A minibinder against a bacterial RelE/StbE family toxin

Our starting design is a helical minibinder of 73 residues, and it sits against the helical face of its target, an mRNA interferase toxin of the RelE/StbE family from a type II toxin-antitoxin system. Every structure here, and every verdict on binding, is computed and has no experiment behind it.

The target sequence is: MTVRYSRRFRKQFQKLPVKTQLQFERRFNLFLADPRHPMLNIHALSGKYDQSLSMSVSGDVRAIFERQKDRAEILLLAIGTHSQLY

The starting binder is: QSKAVKKAKKEFKKQKKKHPKEYKKLLKKAEKMGKISEFMLLEILMGADSPELKEAARRYREALVAEAEAESQ

A model of the two together, with the target as the first chain:
């Protein structure tokens, strides 16, 4: 499993409170172990983020990512509140 | 920030200043590995050769995690 972070994601992530950064680590590790876990609220997106997935992180914060190439690679595209993402 | 986080951060800043070449080397390594925040960078710094920098990074990361967990309770 290879995980990559887009430039946009990196900029957004470092602005988040540490509590949110820690919660992202926990939720993403949970996703890697159990992608159907209900707390994650994984769902597919369309339009701007076509072929991407949304994962709940904390409160109104979502992480957007793509799973590619037989699910061997994950690209983190964006992270933020609903208003920051859409 | 808690008193524990402020204390650990202060000690980390002290050790960073004392070990500037090693800090820069590990920062470049962290950026190549996609460790993209201070919180994530501390994970890389816990592998430092300097014991003082290594321990300061470990304690700072531990304090940040403890504060985040306390806020969740």
């Amino acid at each position: 499993m290879t995980v990559r972070y887009s430039r946009r994601f990196r900029k957004q992530f470092q602005k988040l409170p540490v509590k949110t950064q820690l919660q992202f680590e926990r939720r993403f590790n949970l996703f890697l172990a159990d992608p159907r876990h209900p707390m994650l609220n994984i769902h597919a997106l369309s339009g701007k983020y076509d072929q991407s997935l949304s994962m709940s992180v904390s409160g109104d914060v979502r992480a957007i990512f793509e799973r590619q190439k037989d699910r061997a690679e994950i690209l983190l595209l964006a992270i933020g509140t609903h208003s920051q993402l859409y | 920030q808690s008193k524990a986080v402020k204390k650990a951060k202060k000690e980390f800043k002290k050790q960073k200043k004392k070990h500037p070449k090693e800090y820069k080397k590990l920062l470049k390594k962290a950026e190549k590995m996609g460790k993209i925040s201070e919180f994530m960078l501390l994970e890389i710094l816990m592998g430092a050769d300097s014991p003082e920098l290594k321990e300061a990074a470990r304690r700072y990361r531990e304090a940040l995690v403890a504060e985040a967990e306390a806020e969740s309770q």

A binder loop lays I36 against the target's Y5, F9, R10 and F13, while its neighbour S37 rests on F13 and hydrogen bonds to Q21. From the binder's third helix, F39 covers the target's V18, Q21 and L22, M40 meets F13, and E43 lies near the target's like-charged E25. The fourth helix sets L64 against V18, V65 against L22, and A68 and E71 against K19, and it forms salt bridges from R61 to the target's E25 and from E69 to its R26.

Mutations are always in the binder. Each candidate is built on the best design so far, which we call the template, and is compared with it.

1. The likely effect of F39->M + R61->I is that binding gets weaker. In the template, the F39 ring lies across the target's V18, Q21 and L22, and R61 pairs with its E25. The candidate cannot be placed reliably on the target, so we have no new contacts to read. Methionine lacks the ring's flat face and isoleucine has no charge, and either loss could matter. We keep the starting design.

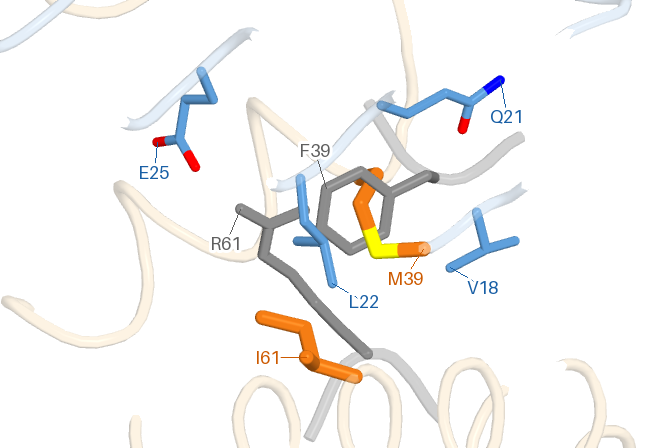
F39->M + R61->I near the target's V18, Q21, L22 and E25, with old side chains in gray, new ones in orange and target residues in blue. The close-ups each come from a single predicted structure, whose polar contacts are dashed; a bond that most other predictions lack is treated as absent in the text.

2. Predicted binding strength for the A68->Q + E71->D variant is lower than for the template. Both original residues lie against the target's K19, and after the change the binder's position is uncertain. Glutamine may need more room than the alanine site offers, or the shorter aspartate may fall short of the lysine. Neither mutation is kept.

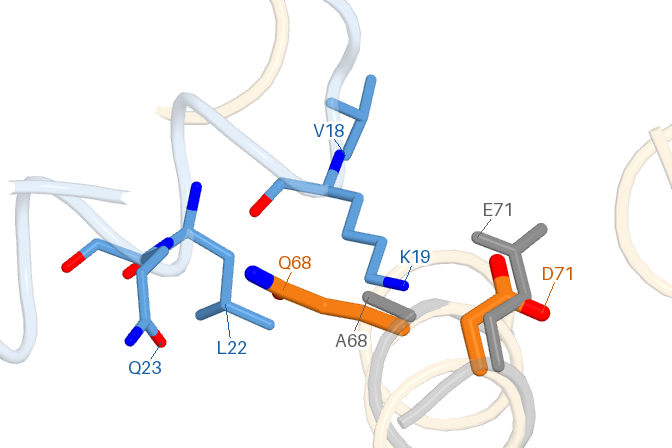
A68->Q + E71->D, laid onto the template's pose, with the target's V18, K19, L22 and Q23.

3. Per the model, binding after E43->K + E71->Q moves upward. E43 holds a negative charge close to the target's E25, and K43 puts a positive one there, although it only grazes the glutamate. Q71 gives up the contact that E71 makes with the target's K19. Relief of charge repulsion is the natural reading, but the two mutations arrive together, so we cannot assign the credit. Both go into the new template.

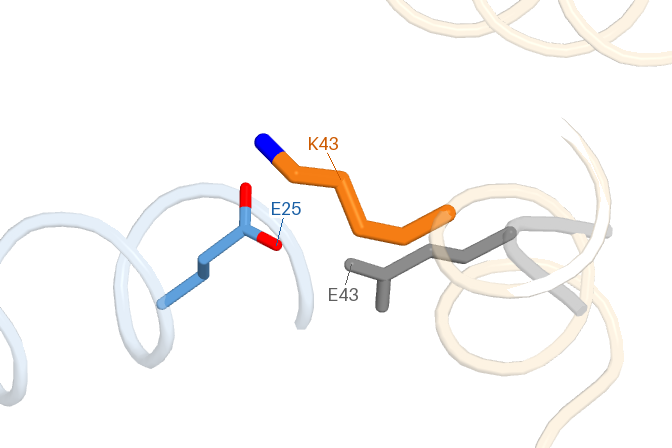
E43->K beside the target's E25.

4. Introduced into the binder, K43->Y + S72->Y gives a predicted affinity that is severely compromised. In the template, K43 is near the target's E25, and S72 hydrogen bonds to its K19. No dependable binding arrangement emerges with the tyrosines. Plausibly, it is costly to remove the positive charge beside E25, to put a large ring where a small serine fits, or both. The template stands.

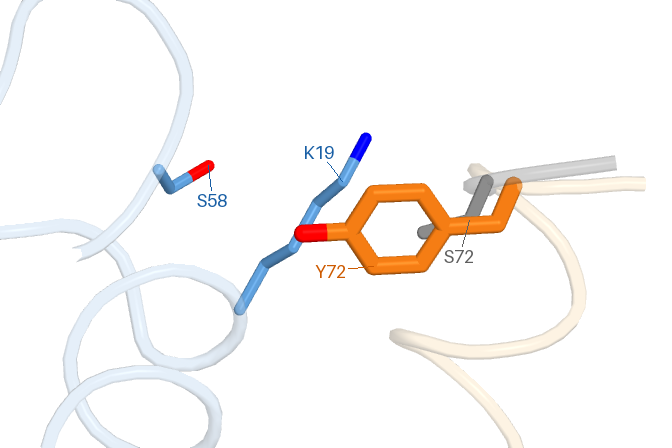
S72->Y, laid onto the template's pose, with the target's K19 and S58.

5. The likely effect of G34->H + R61->F is that binding gets much weaker. G34, in the loop, brushes the target's Y5 and R10, and R61 makes its salt bridge to E25. The model cannot settle on where this candidate sits. Histidine may crowd or stiffen the loop, and phenylalanine cannot answer an acidic side chain. As in candidate 1, a hydrophobic residue at 61 accompanies a setback, and we discard the pair.

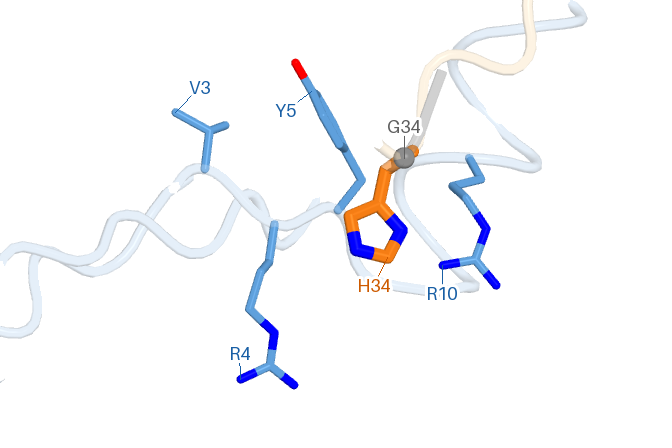
G34->H, laid onto the template's pose, with the target's V3, R4, Y5 and R10.

6. Computed binding strength for the F39->S + L64->H variant is far below the template's. F39 covers the target's V18, Q21 and L22, and L64 lightly touches the same valine. With no trustworthy placement for the candidate, we can only reason from chemistry: a tiny polar serine and a polar histidine probably leave that hydrophobic patch poorly covered. We stay with the template.

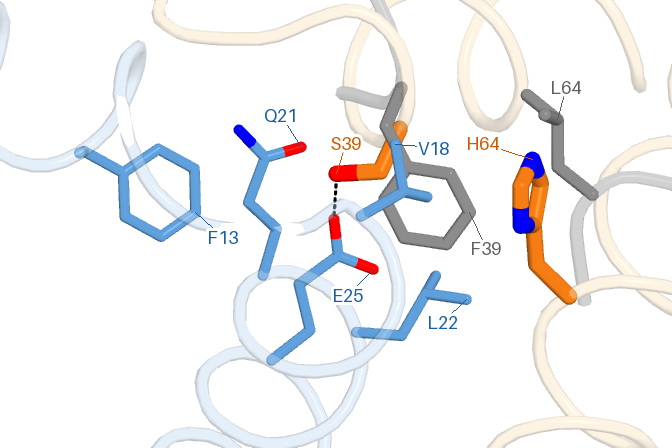
F39->S + L64->H with the target's F13, V18, Q21, L22 and E25.

7. Per the model, binding after I36->V + S72->Q moves sharply downward. In this template, I36 rests against the target's R10 and F13, and S72 hydrogen bonds to K19. The mutations look mild, yet the way the candidate docks is unresolved. Valine is a carbon short of isoleucine and may fill the site less well, while glutamine may be too long to reproduce the serine's bond. Both are dropped.

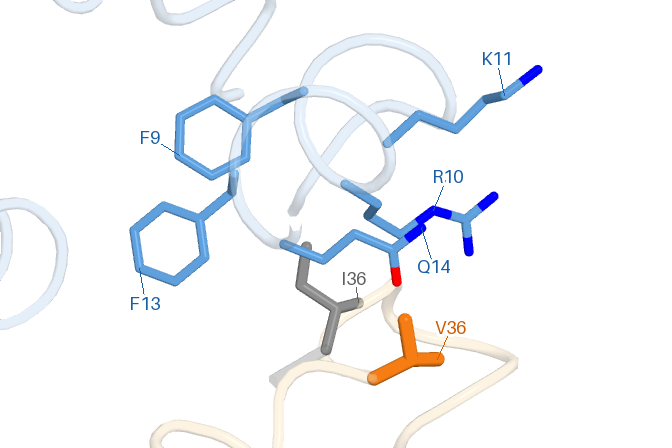
I36->V with the target's F9, R10, K11, F13 and Q14.

8. Introduced into the binder, K35->G + I44->F gives a predicted affinity that is greatly improved. K35 only skims the target's Y5, G35 has no lasting contact, and position 44 has none before or after. The gains appear elsewhere. The binder's E31 makes a backbone hydrogen bond to the target's R10, M40 reaches E25, and K43 now forms a true salt bridge with E25. Perhaps glycine lets the loop relax, or phenylalanine adjusts how the third helix sits within the binder. We cannot separate these ideas, and the pair becomes part of the template.

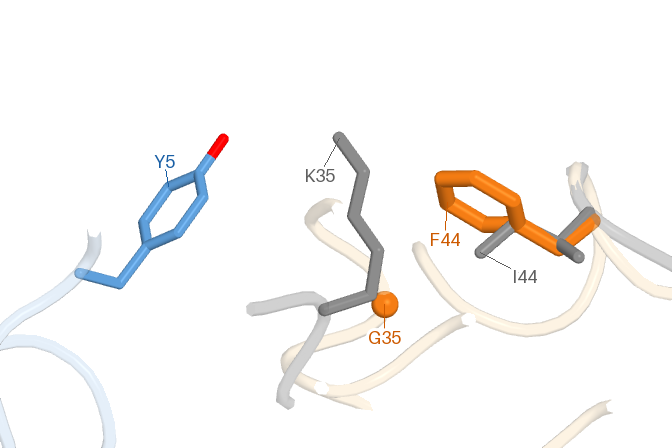
K35->G + I44->F, with the target's Y5.

9. The likely effect of I36->V + Q71->E is that binding gets weaker. In the current template, I36 lies against the target's Y5, F9, R10 and F13 and makes a backbone hydrogen bond to Q14. V36 keeps all of this except F9. Position 71 just grazes K19 as either residue, so the restored negative charge gains no salt bridge. The shorter reach of valine is a reasonable suspect, and fits candidate 7, though neither tests it alone. The template is unchanged.

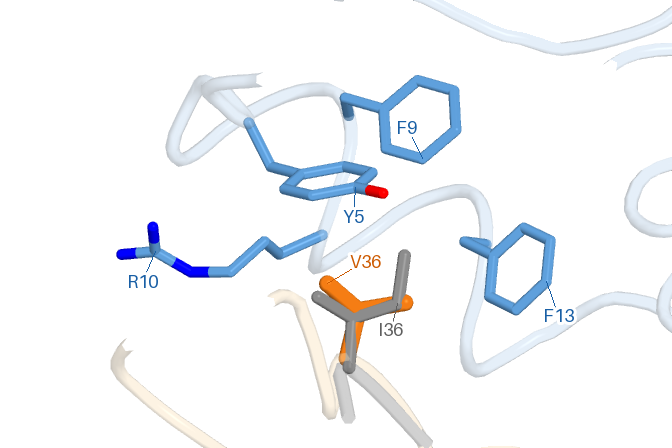
I36->V with the target's Y5, F9, R10 and F13.

10. Predicted binding strength for the F39->Y + Q71->L variant is much lower than for the template. Y39 retains the phenylalanine's contacts with the target's V18, Q21 and L22 and adds a hydrogen bond to E25. L71 makes a backbone hydrogen bond to K19, which Q71 merely brushes. The contacts do not explain the drop, and they remind us that added hydrogen bonds need not make a better design. We keep neither mutation.

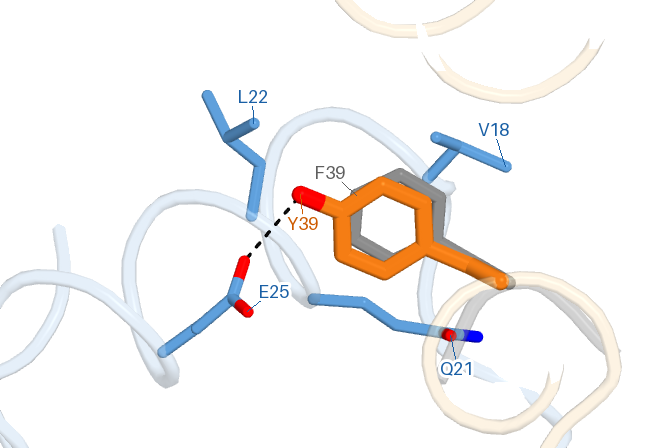
F39->Y with the target's V18, Q21, L22 and E25.

11. Per the model, binding after I36->F + M46->Q moves neither up nor down to any clear degree. F36 covers the target's Y5, F9, R10 and F13, just as I36 does, and position 46 has no stable contact either way. The backbone hydrogen bonds from 36 to the target's Q14 and from E31 to its R10 disappear, while S37 comes to rest against Q14. The site seems to accept a larger hydrophobic side chain, but with no gain, the template stays.

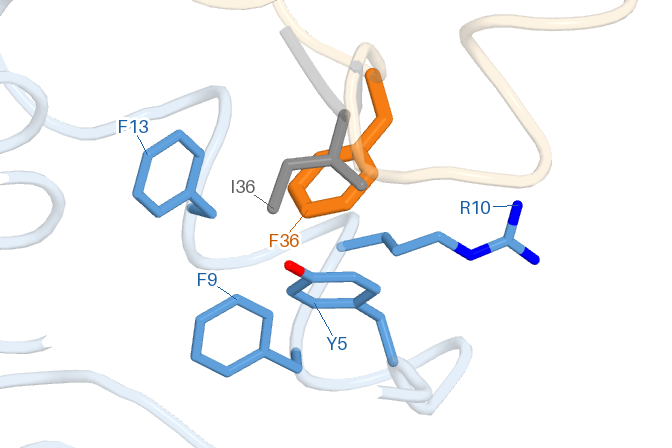
I36->F with the target's Y5, F9, R10 and F13.

12. Introduced into the binder, M33->W + A68->L gives a predicted affinity that is badly compromised. M33 skims the target's Y5, and W33 extends this to T2 and V3, though all these touches are faint. A68 lies against K19, whereas L68 also reaches V18, and the binder's L64 loses its hold on that valine. The larger residue at 68 may be pushing its neighbour away, in keeping with the crowding suspected in candidate 2, though the tryptophan could also be at fault. The pair is set aside.

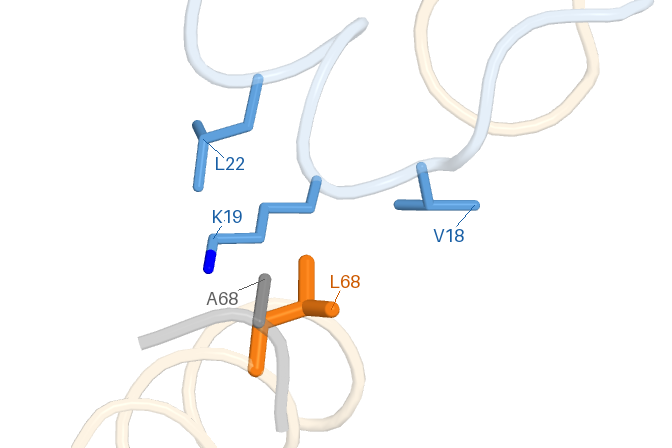
A68->L with the target's V18, K19 and L22.

13. The likely effect of F39->N + S72->W is that binding gets far weaker. The template has F39 over the target's V18, Q21 and L22, and S72 now only lightly touching K19. The candidate finds no convincing seat. Asparagine is probably too small and polar to stand in for the ring, and tryptophan adds great bulk at the edge of the interface. Nothing is carried forward.

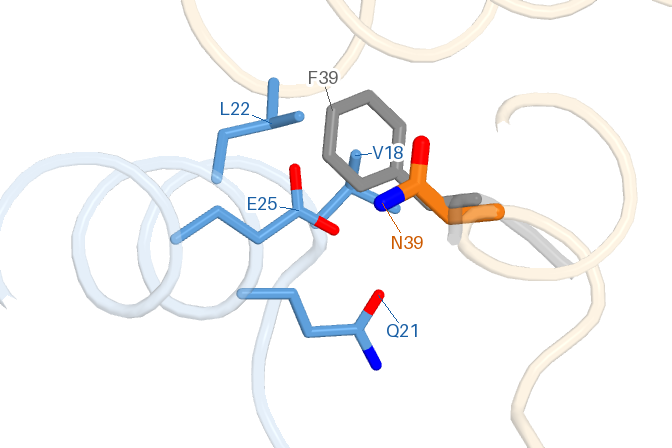
F39->N with the target's V18, Q21, L22 and E25.

14. Computed binding strength for the F39->H + K43->H variant falls well short of the template's. These mutations replace both the ring over the target's V18, Q21 and L22 and the lysine paired with E25, and the resulting complex is too uncertain to interpret. Histidine is smaller and more polar than phenylalanine, and mostly uncharged at neutral pH, so it may serve poorly in both roles. The template holds.

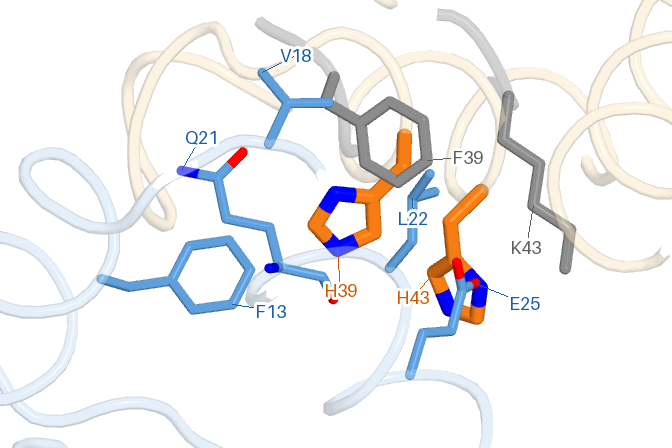
F39->H + K43->H with the target's F13, V18, Q21, L22 and E25.

15. Per the model, binding after F39->M + V65->F moves steeply downward. F39 and V65 both lean on the target's L22, and the candidate has no well-defined position. Both new residues are hydrophobic, which suggests that shape matters around this leucine: moving the ring from 39 to 65 does not make up for its loss. We retain the template.

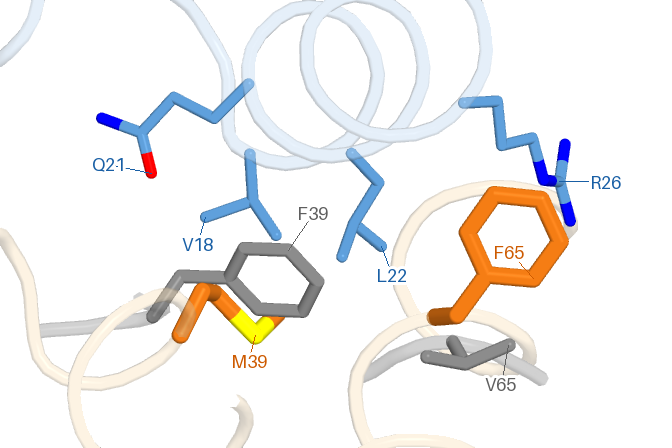
F39->M + V65->F with the target's V18, Q21, L22 and R26.

16. Introduced into the binder, F39->L + S72->M gives a predicted affinity that is heavily compromised. The model gives no firm placement, so we cannot tell whether leucine takes over the ring's contacts with the target's V18, Q21 and L22. Its branched shape may fit less closely, or methionine may be a poor substitute for the small serine beside K19. This pair is also left behind.

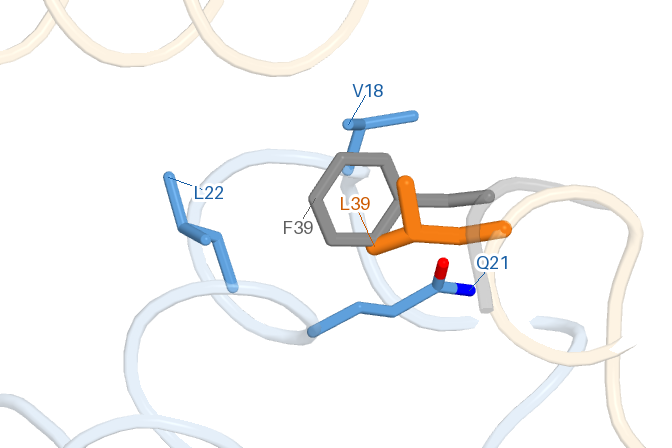
F39->L with the target's V18, Q21 and L22.

17. The likely effect of L27->K + G47->Q is that binding gets stronger. Neither position, in the binder's second and third helices respectively, holds a contact with the target before or after, so the contacts offer no explanation. Glutamine generally suits a helix better than glycine, and lysine suits solvent better than leucine, so a steadier binder fold is one possibility. Both mutations are adopted.

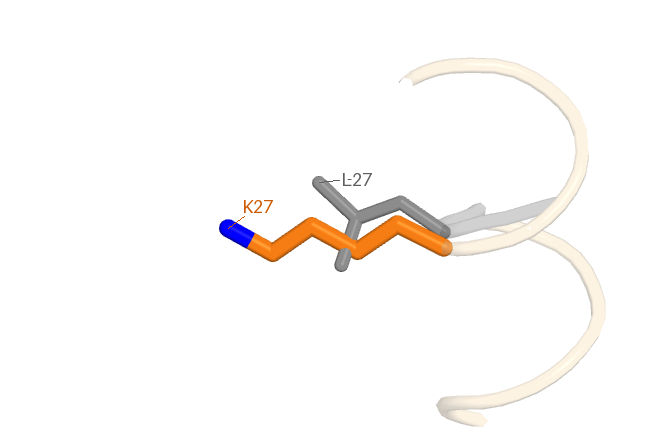
L27->K, with no target residue near enough to be drawn.

That last candidate is the best design overall. It carries L27->K + K35->G + E43->K + I44->F + G47->Q + E71->Q, its interface is modelled with confidence, and it is predicted to bind far better than the start.

Its sequence is: QSKAVKKAKKEFKKQKKKHPKEYKKLKKKAEKMGGISEFMLLKFLMQADSPELKEAARRYREALVAEAEAQSQ

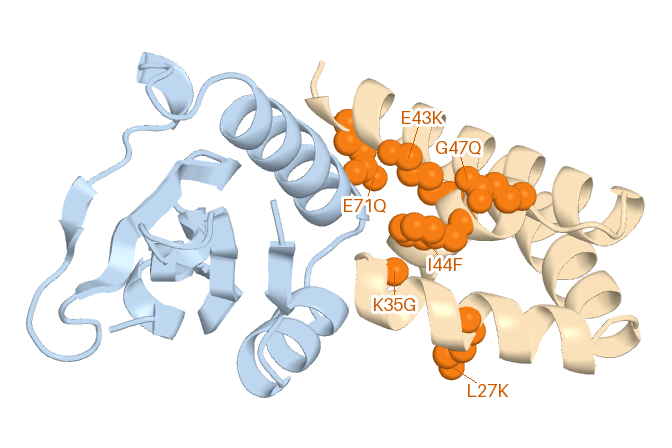
The whole final complex, with the target in pale blue, the binder in pale orange and the side chains that differ from the start as orange spheres.

So what does this target want? Remembering that every mutation was tested in a pair, the predictions favor hydrophobic cover for two patches. Against the target's Y5, F9, R10 and F13 they favor isoleucine at binder position 36, supported by S37 and M40. Phenylalanine appears tolerated there, while valine appears only in candidates that lose ground. Over the target's V18, Q21 and L22 they favor phenylalanine at 39, flanked by L64 and V65. Every candidate that replaces F39 fares worse, even with tyrosine.

Around these patches, the predictions favor complementary charge: K43 and R61 facing the target's E25, and E69 facing its R26. Beside the target's K19 they favor small residues, A68 and S72, with Q71 making a backbone hydrogen bond in the final design. They argue against an acid at 43, against giving up either positive charge near E25, and against added bulk at 65, 68 or 72. Finally, they favor keeping G35 with F44, and K27 with Q47, pairs that seem to help without any steady contact of their own with the target.